# Mutating a nanobody against a bacterial tetraphosphatase

The target is the asymmetrical bis(5'-nucleosyl)-tetraphosphatase of Youngiibacter, or possibly one domain of it.

Target sequence: MKERSFGAVVVDEKGRFLLVKHRYGGHWDFPKGHMEGDESPLEAALREVLEETGLTLELFGEHVLKSEYSPKAGVEKTVDFYIGRGIGTVEIQEAEIEEYGYFSFEEALGKITYEESKTVLRKAYMLIEERKKRRSES

Starting nanobody: QVQLVEYGGGSVQAGGYLRLSCVASGSISRILVTGWYRQAPGKERELVASIFIGGITKYADSVKGRFTISRDNAKNTVYLQMNSLKPEDTAVYYCAARLIRGRGERYWGQGTQVTVSS

Predicted starting complex, target first:
């Protein structure tokens, strides 16, 4: 039993992280969801971000961060997270998303419900900081 | 509903170039991705290139480096610039779009013929 979801670590111009609170279950996480039709992983991630938050993504390279865990016995779940800057004004999909917010790294670390997503946040933060450092030294 | 109309097909010699246009009308704010597909006689329709609402593009391996997809939002038009054309690029080219919350359904144009002669 394998389950796959696709989403993104979305940041704004100030480097704050976009998190959503899912209506069912009430957990805070990055926007993500299941693949539809014949989508590629990237297409699914872009669509889920757009559908859940109204934002389009400007990707930071080709980085893909993965989380893998077993939500219950006999089920393996993998989530692929792209990283990018969100473009546009947030318009949440209220049928699925209860609330959203932009959070600093430390705030997001405290806000995220699941440890696996906190690990993704930490990895994304390191990559974003490395990217800033390379761009400032150019 | 979204309507798509292709322009720019025609005949050209190998090594030449063409630029196709796909003009969208109707519920265009709902377009998630626009793609160019092609179908040669006796073959299945295949993806050539696509462009997502945010500008991210995808290309078939057979056209990488030769074809470029782009979008002009002010004109609601998606272009396919086809350079270094080969006889095997001969096909009917179709524009297609998928919509936000459309669950993968595609809307198709009527197609435009591209013929590349030796």

The site centers on a helix bearing the target's L42, E43, L46, R47, L50 and E51. It is flanked by an acidic target loop, E36 to S40, and a target strand carrying T56, L57 and L59. The nanobody meets it with three binding loops, CDR1, CDR2 and CDR3.

All structures here are predicted, and every change in binding is a computational model's assessment rather than a measurement. Numbering is sequential along each chain, not by an antibody scheme, and residues not marked as the target's are the nanobody's. Each mutant is made from, and compared with, the parent sequence, the best design up to that point.

## Along the target's helix

The first mutant combines R98P, I100V and R103A in CDR3. In the parent sequence, R98 forms a salt bridge with target E43, I100 rests on target L50, and R103 grazes target E36. This mutant is expected to be a weaker binder and is set aside. It cannot be placed reliably on the target, so its contacts are unknown. Proline removes a charge and constrains the backbone, but any of the three mutations could be responsible.

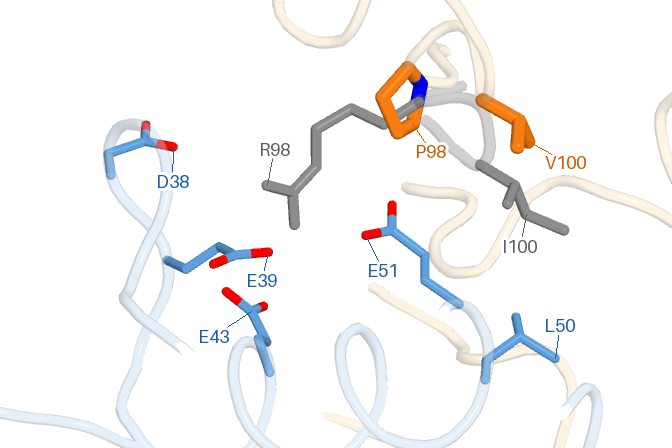
I100V and R98P laid onto the parent's pose near target D38, E43 and L50, with old side chains gray, new ones orange and target residues blue. Dashes in these pictures mark polar contacts in a single prediction; the text goes by what most predictions agree on, which may be fewer bonds.

L32Y replaces a CDR1 leucine that lies against target R47. A far stronger binder is expected, and L32Y enters the parent sequence. The tyrosine keeps that contact, adds packing against target E43 and hydrogen-bonds to target E39. F52 and K58 now reach target L42, although K58 loses its salt bridge to target E43 and R101 loses some contact with target E51. The broad ring probably covers the long side chains of the helix better than leucine does.

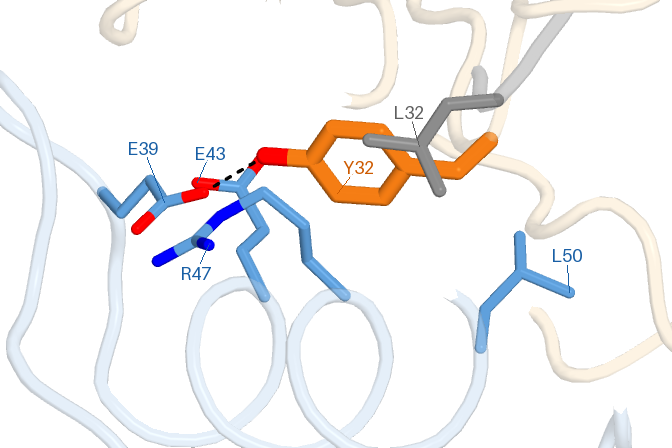
L32Y beside target E39, E43, R47 and L50.

Y32W, I53W and I56Y come together. Y32 holds the contacts just described, I53 now only brushes target L50 and T56, and I56 sits on target L46 and L59. The result is expected to be a much weaker binder and is dropped. W32 touches target E43, L46 and R47 without the hydrogen bond, W53 presses on target L50 and T56, and Y56 loses target L46. Three enlarged side chains may shift the fit, since F52 and K58 also leave target L42.

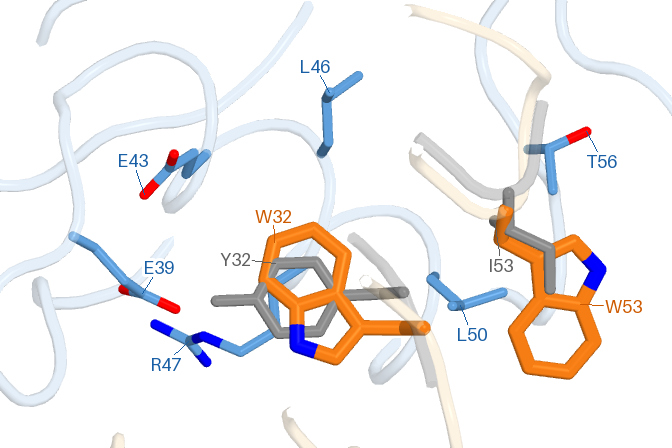
Y32W and I53W among target E39, E43, L46, R47, L50 and T56.

V33I lengthens a valine at the edge of contact with target E43. The mutant is expected to bind about as well as the parent sequence, so valine stays. Isoleucine makes fuller contact with that glutamate, but Y32 loses its own, and F52 and K58 come away from target L42. Gain and loss seem to cancel.

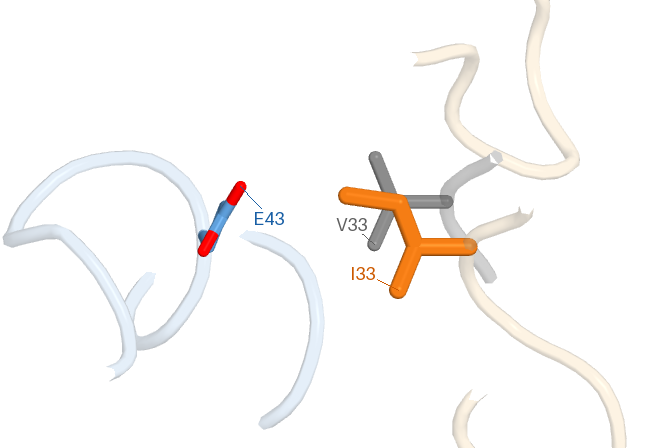
V33I next to target E43.

## CDR2 and the leucine patch

I56L alters the branching of the side chain on target L46 and L59. The expectation is a weaker binder, and isoleucine remains. Leucine trades both contacts for target L42, which K58 no longer touches. The two amino acids are alike in size and hydrophobicity, so shape is the likely cause.

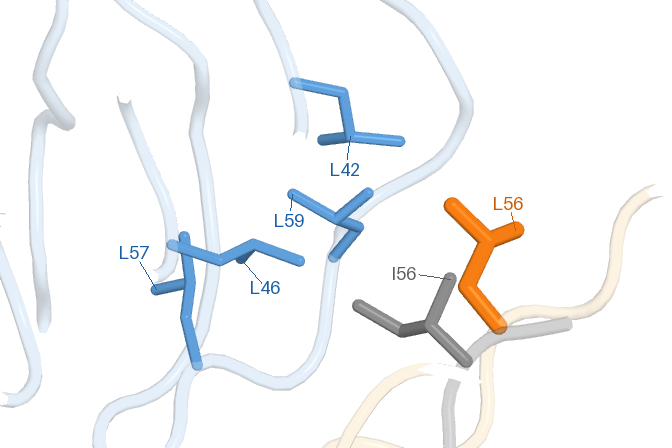
I56L with target L42, L46, L57 and L59.

F52Y adds a hydroxyl to the ring lying across target L42, E43 and L46. It is expected to make a weaker binder and is not kept. Tyrosine gains a hydrogen bond to target E43, but both it and K58 lose target L42. A hydroxyl must shed water to enter an interface, and the new bond may not repay that cost and the lost packing.

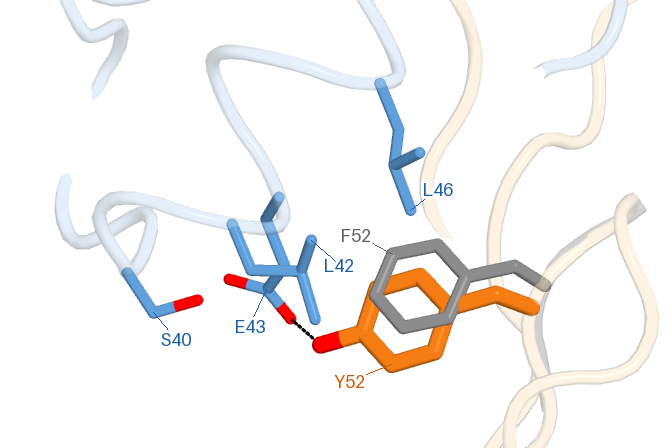
F52Y facing target S40, L42, E43 and L46.

## CDR3 and the acidic loop

E105K reverses the charge of a residue with no lasting target contact. This mutant is expected to be a stronger binder and becomes the parent sequence. The lysine finds no steady partner either, but R98 gains a hydrogen bond to the backbone of target D38. Charges act at a distance, so swapping negative for positive plausibly suits this acidic site.

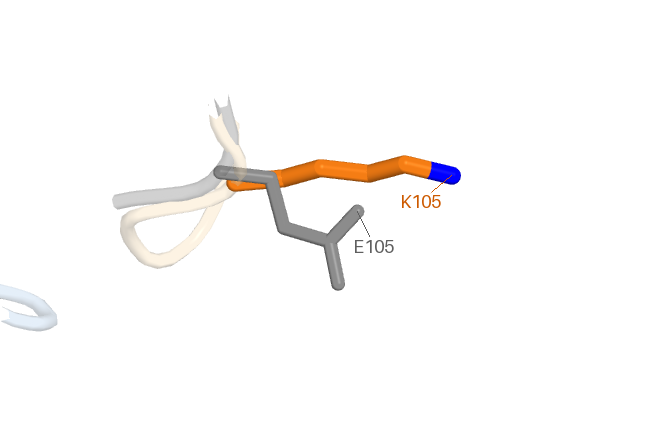
E105K, with no target residue near enough to be drawn.

G104K replaces a glycine whose backbone hydrogen-bonds to target E36. Expected binding is essentially unchanged, and glycine stays. Lysine leans on that glutamate in place of the bond. R98 moves its backbone-directed hydrogen bond from target D38 to target E36 and loses its salt bridge to target E43, while R106 bonds to the backbone of target D38. The network appears to rearrange without net benefit.

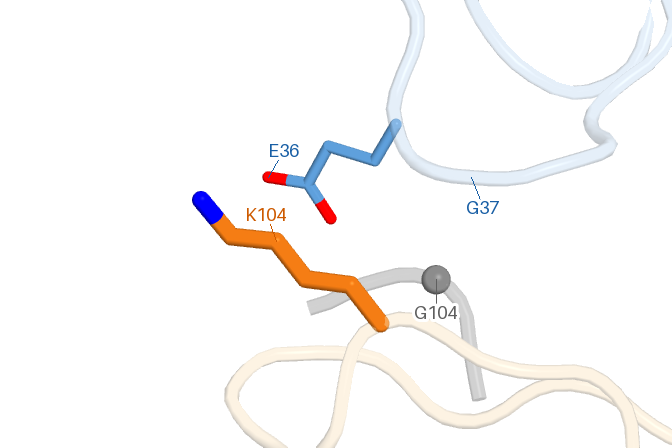
G104K alongside target E36 and G37.

## The center of the site and its rim

Y32D, F52W and I100S span all three loops. Y32 contacts target E39, E43 and R47, F52 covers target L42, E43 and L46, and I100 meets target L50 and E51. A far weaker binder is expected, and the mutations are discarded. No dependable arrangement of the complex emerges. An added acid near target glutamates, a bulkier ring and the loss of a nonpolar side chain could each contribute.

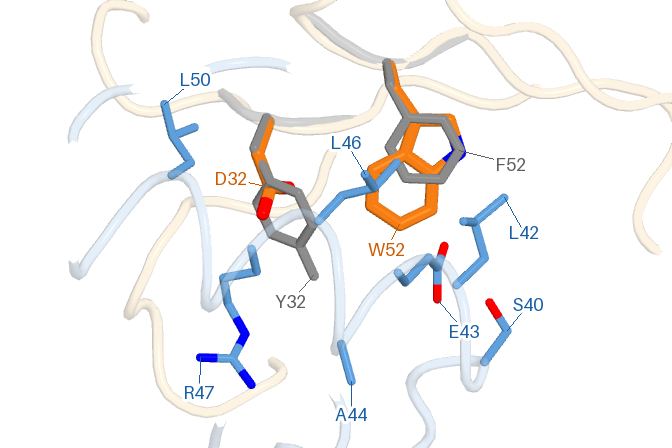
F52W and Y32D laid onto the parent's pose near target L42, E43, L46, R47 and L50.

Another mutant carries I56V, K58Q and R103G. I56 lies on target L46 and L59, K58 touches target L42 and now pairs with target E62, and R103 skims target E36. It is expected to be a stronger binder, and all three mutations are carried forward. V56 keeps both leucine contacts, Q58 keeps target L42 without the salt bridge, and G103 lightly touches target E36 and G37. R98 gains packing against target E43. Smaller side chains may let the loops settle more closely, though no single mutation can be credited.

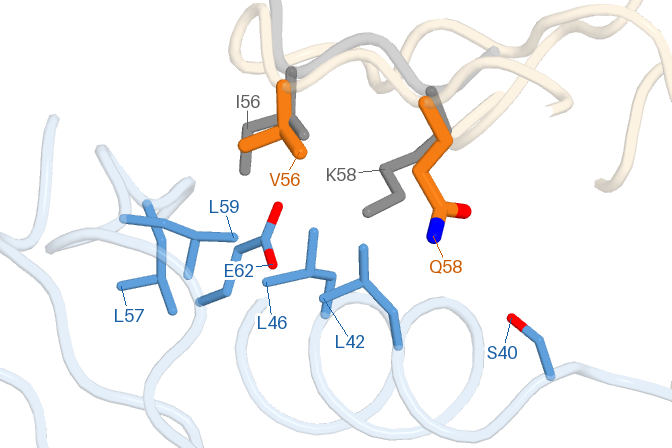
I56V and K58Q with target L42, L46, L59 and E62.

V56M puts a longer, flexible side chain where valine meets target L46 and L59. The mutant is expected to be a weaker binder, so valine is retained. Methionine keeps target L59 but exchanges target L46 for target L42. Tyrosine and leucine at this position also lose target L46, which suggests that a side chain branched near the backbone reaches it best.

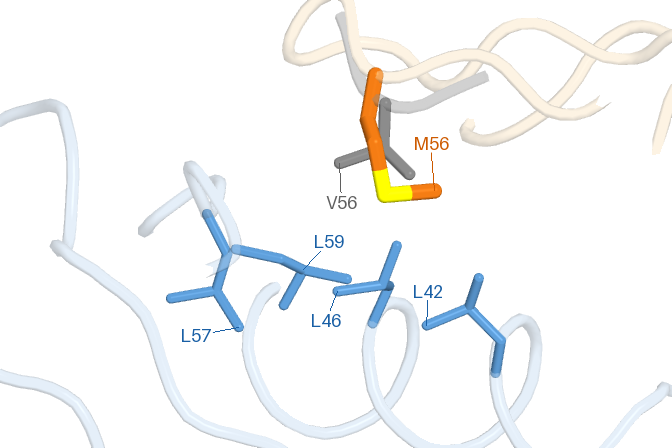
V56M among target L42, L46, L57 and L59.

Y32F, T34M and T57I remove the hydroxyl that bonds to target E39 and replace two threonines lacking stable target contacts. Neither a stronger nor a weaker binder is expected, and the parent sequence stands. F32 lies on target L46, R47 and L50, while M34 and I57 remain unengaged. R106 takes over the salt bridge to target E43 from R98. The ring at position 32 may matter more than its hydrogen bond, although the accompanying mutations cloud the comparison.

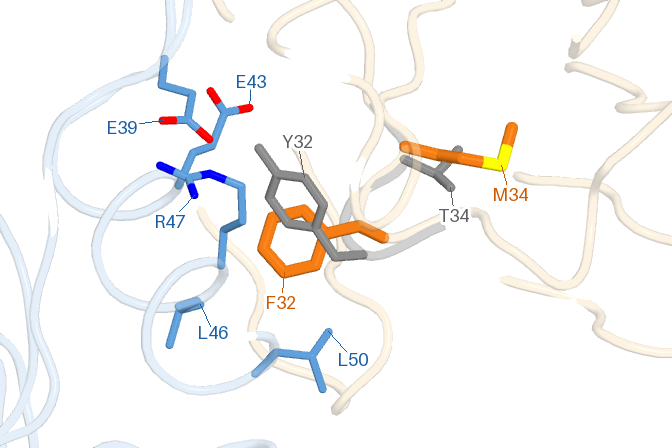
Y32F and T34M with target E39, E43, L46, R47 and L50.

## Around target E43 and across the loops

R98K, I100A and G104S all fall in CDR3. R98 forms salt bridges with target D38 and E43 and lies against target E39, I100 contacts target L50 and E51, and G104 bonds to target E36. Together they are expected to give a weaker binder, and none is kept. K98 retains only the packing against target E39, while A100 and S104 scarcely reach the target. New contacts from R101 to target E51 and from R106 to target E43 apparently fail to compensate. Lysine probably cannot span as many partners as arginine's broad charged group.

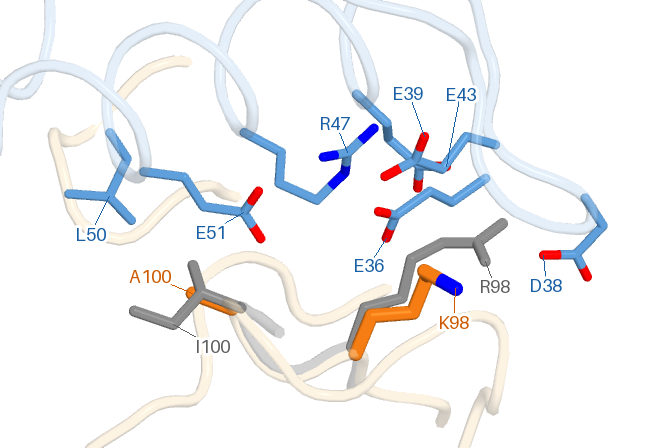
R98K and I100A near target D38, E39, E43, L50 and E51.

V33T swaps a methyl for a hydroxyl on a valine that now sits against target E43. A weaker binder is expected, leaving the parent sequence as it is. Threonine hardly touches that glutamate, and Y32 and R98 also lose their packing against it. Valine may help maintain a snug fit around the glutamate's carbon chain.

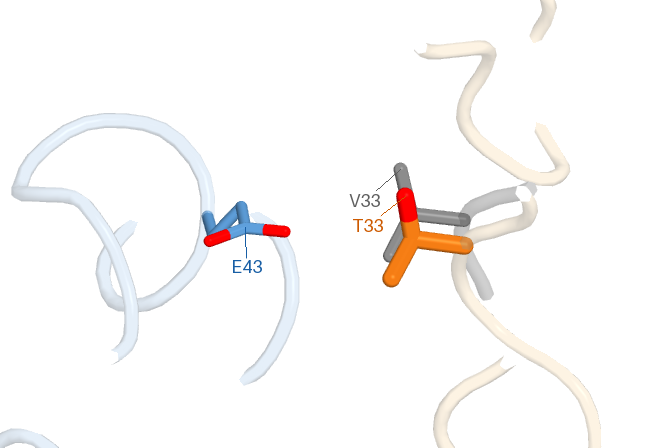
V33T beside target E43.

F52W, on its own, enlarges the ring on target L42, E43 and L46. This mutant is expected to be a far weaker binder and is rejected. Tryptophan loses target L42, and Y32 and R98 no longer press against target E43. The larger ring probably disturbs its neighbors, and it may account for part of the earlier result with Y32D and I100S.

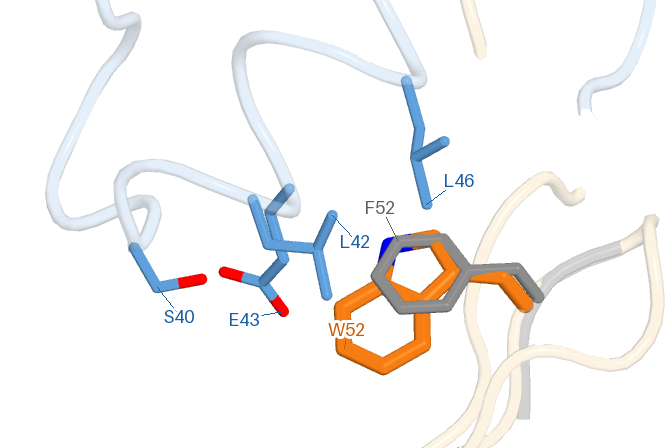
F52W against target S40, L42, E43 and L46.

G54D, R98S and R101K change a glycine that grazes target T56 and L57, the arginine bridging target D38 and E43, and an arginine whose backbone bonds to target E51. The combination is expected to be a much weaker binder and goes no further. Its placement is too uncertain for contacts to be read. Removing a positive charge while adding a negative one is a plausible liability at an acidic site.

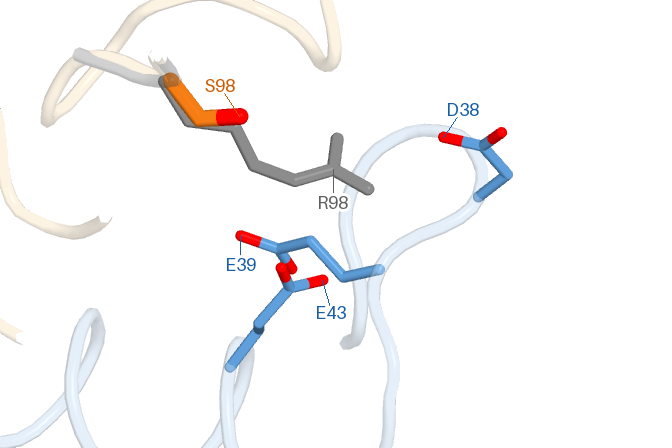
R98S laid onto the parent's pose beside target D38, E39 and E43.

F52L, G54H and G104R replace the ring on target L42, E43 and L46, the glycine near target T56 and L57, and the glycine bonded to target E36. Here the expectation is a far weaker binder, and the parent sequence is unchanged. The model finds no trustworthy binding position, so contacts cannot explain the result. Loss of the ring and crowding at the former glycines are both possible causes.

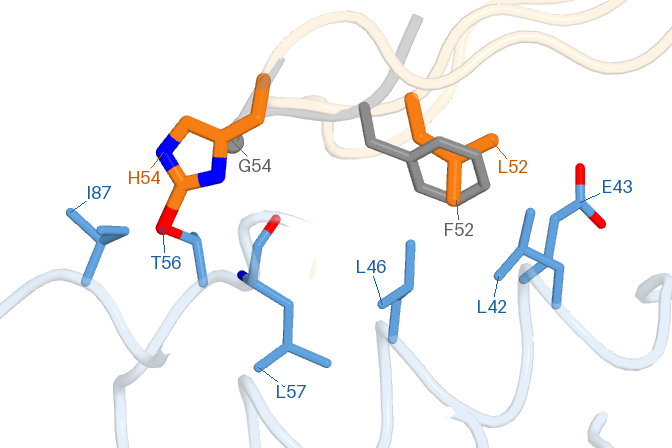
F52L and G54H with target L42, E43, L46, T56 and L57.

V33R puts a positive charge in place of the valine touching target E43. It is expected to produce a much weaker binder and is not adopted. Arginine does form a salt bridge with that glutamate, and Y32 gains a hydrogen bond to it. However, F52 loses target L42, and R98 loses its bond to the backbone of target D38. The long side chain probably disrupts more than its charge pair is worth.

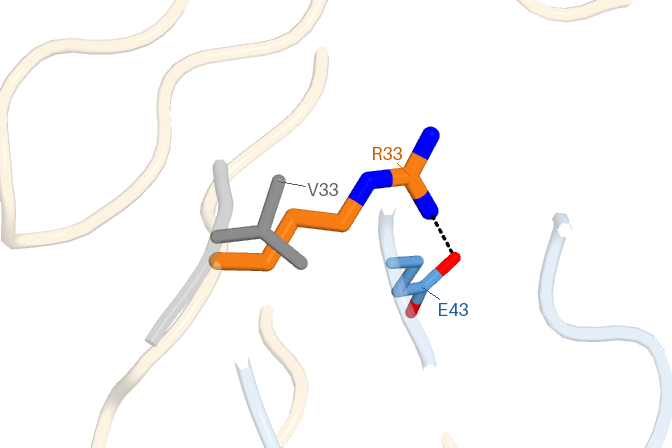
V33R next to target E43.

## The interface as a whole

The best design carries L32Y, I56V, K58Q, R103G and E105K. It is expected to be a far stronger binder than the starting nanobody, and its interface is predicted with confidence.

Its sequence: QVQLVEYGGGSVQAGGYLRLSCVASGSISRIYVTGWYRQAPGKERELVASIFIGGVTQYADSVKGRFTISRDNAKNTVYLQMNSLKPEDTAVYYCAARLIRGGGKRYWGQGTQVTVSS

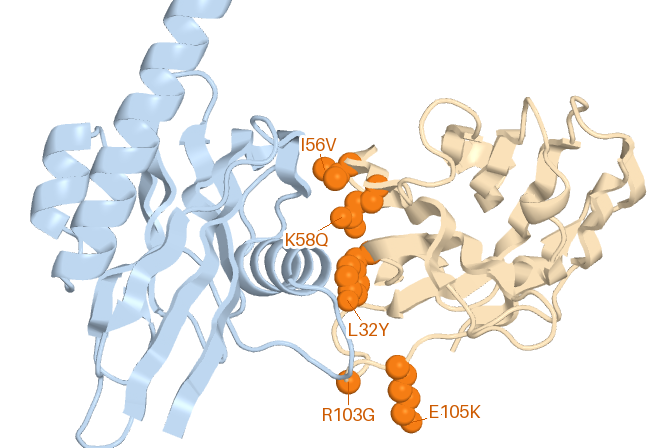
The whole complex, with the target pale blue, the nanobody pale orange and side chains that differ from the start as orange spheres.

On the target's helix and leucine patch, the predictions favor closely fitted side chains. Position 32 suits tyrosine, and perhaps phenylalanine, against target R47. Position 33 suits valine or isoleucine beside target E43. Phenylalanine at 52 spans target L42, E43 and L46, while a compact branched residue at 56 holds target L46 and L59. Glutamine at 58 is enough to touch target L42.

In CDR3, the predictions favor arginine at 98 between target D38 and E43, and lysine over glutamate at 105. The best design also keeps I100 on target L50, R106 paired with target D38, and backbone hydrogen bonds from R101 to target E51 and from G104 to target E36.

They disfavor extra bulk at 52 and 56, polar side chains at 33 and 52, and probably added negative charge. A new hydrogen bond or salt bridge brings no predicted gain here when it comes at the expense of the central packing.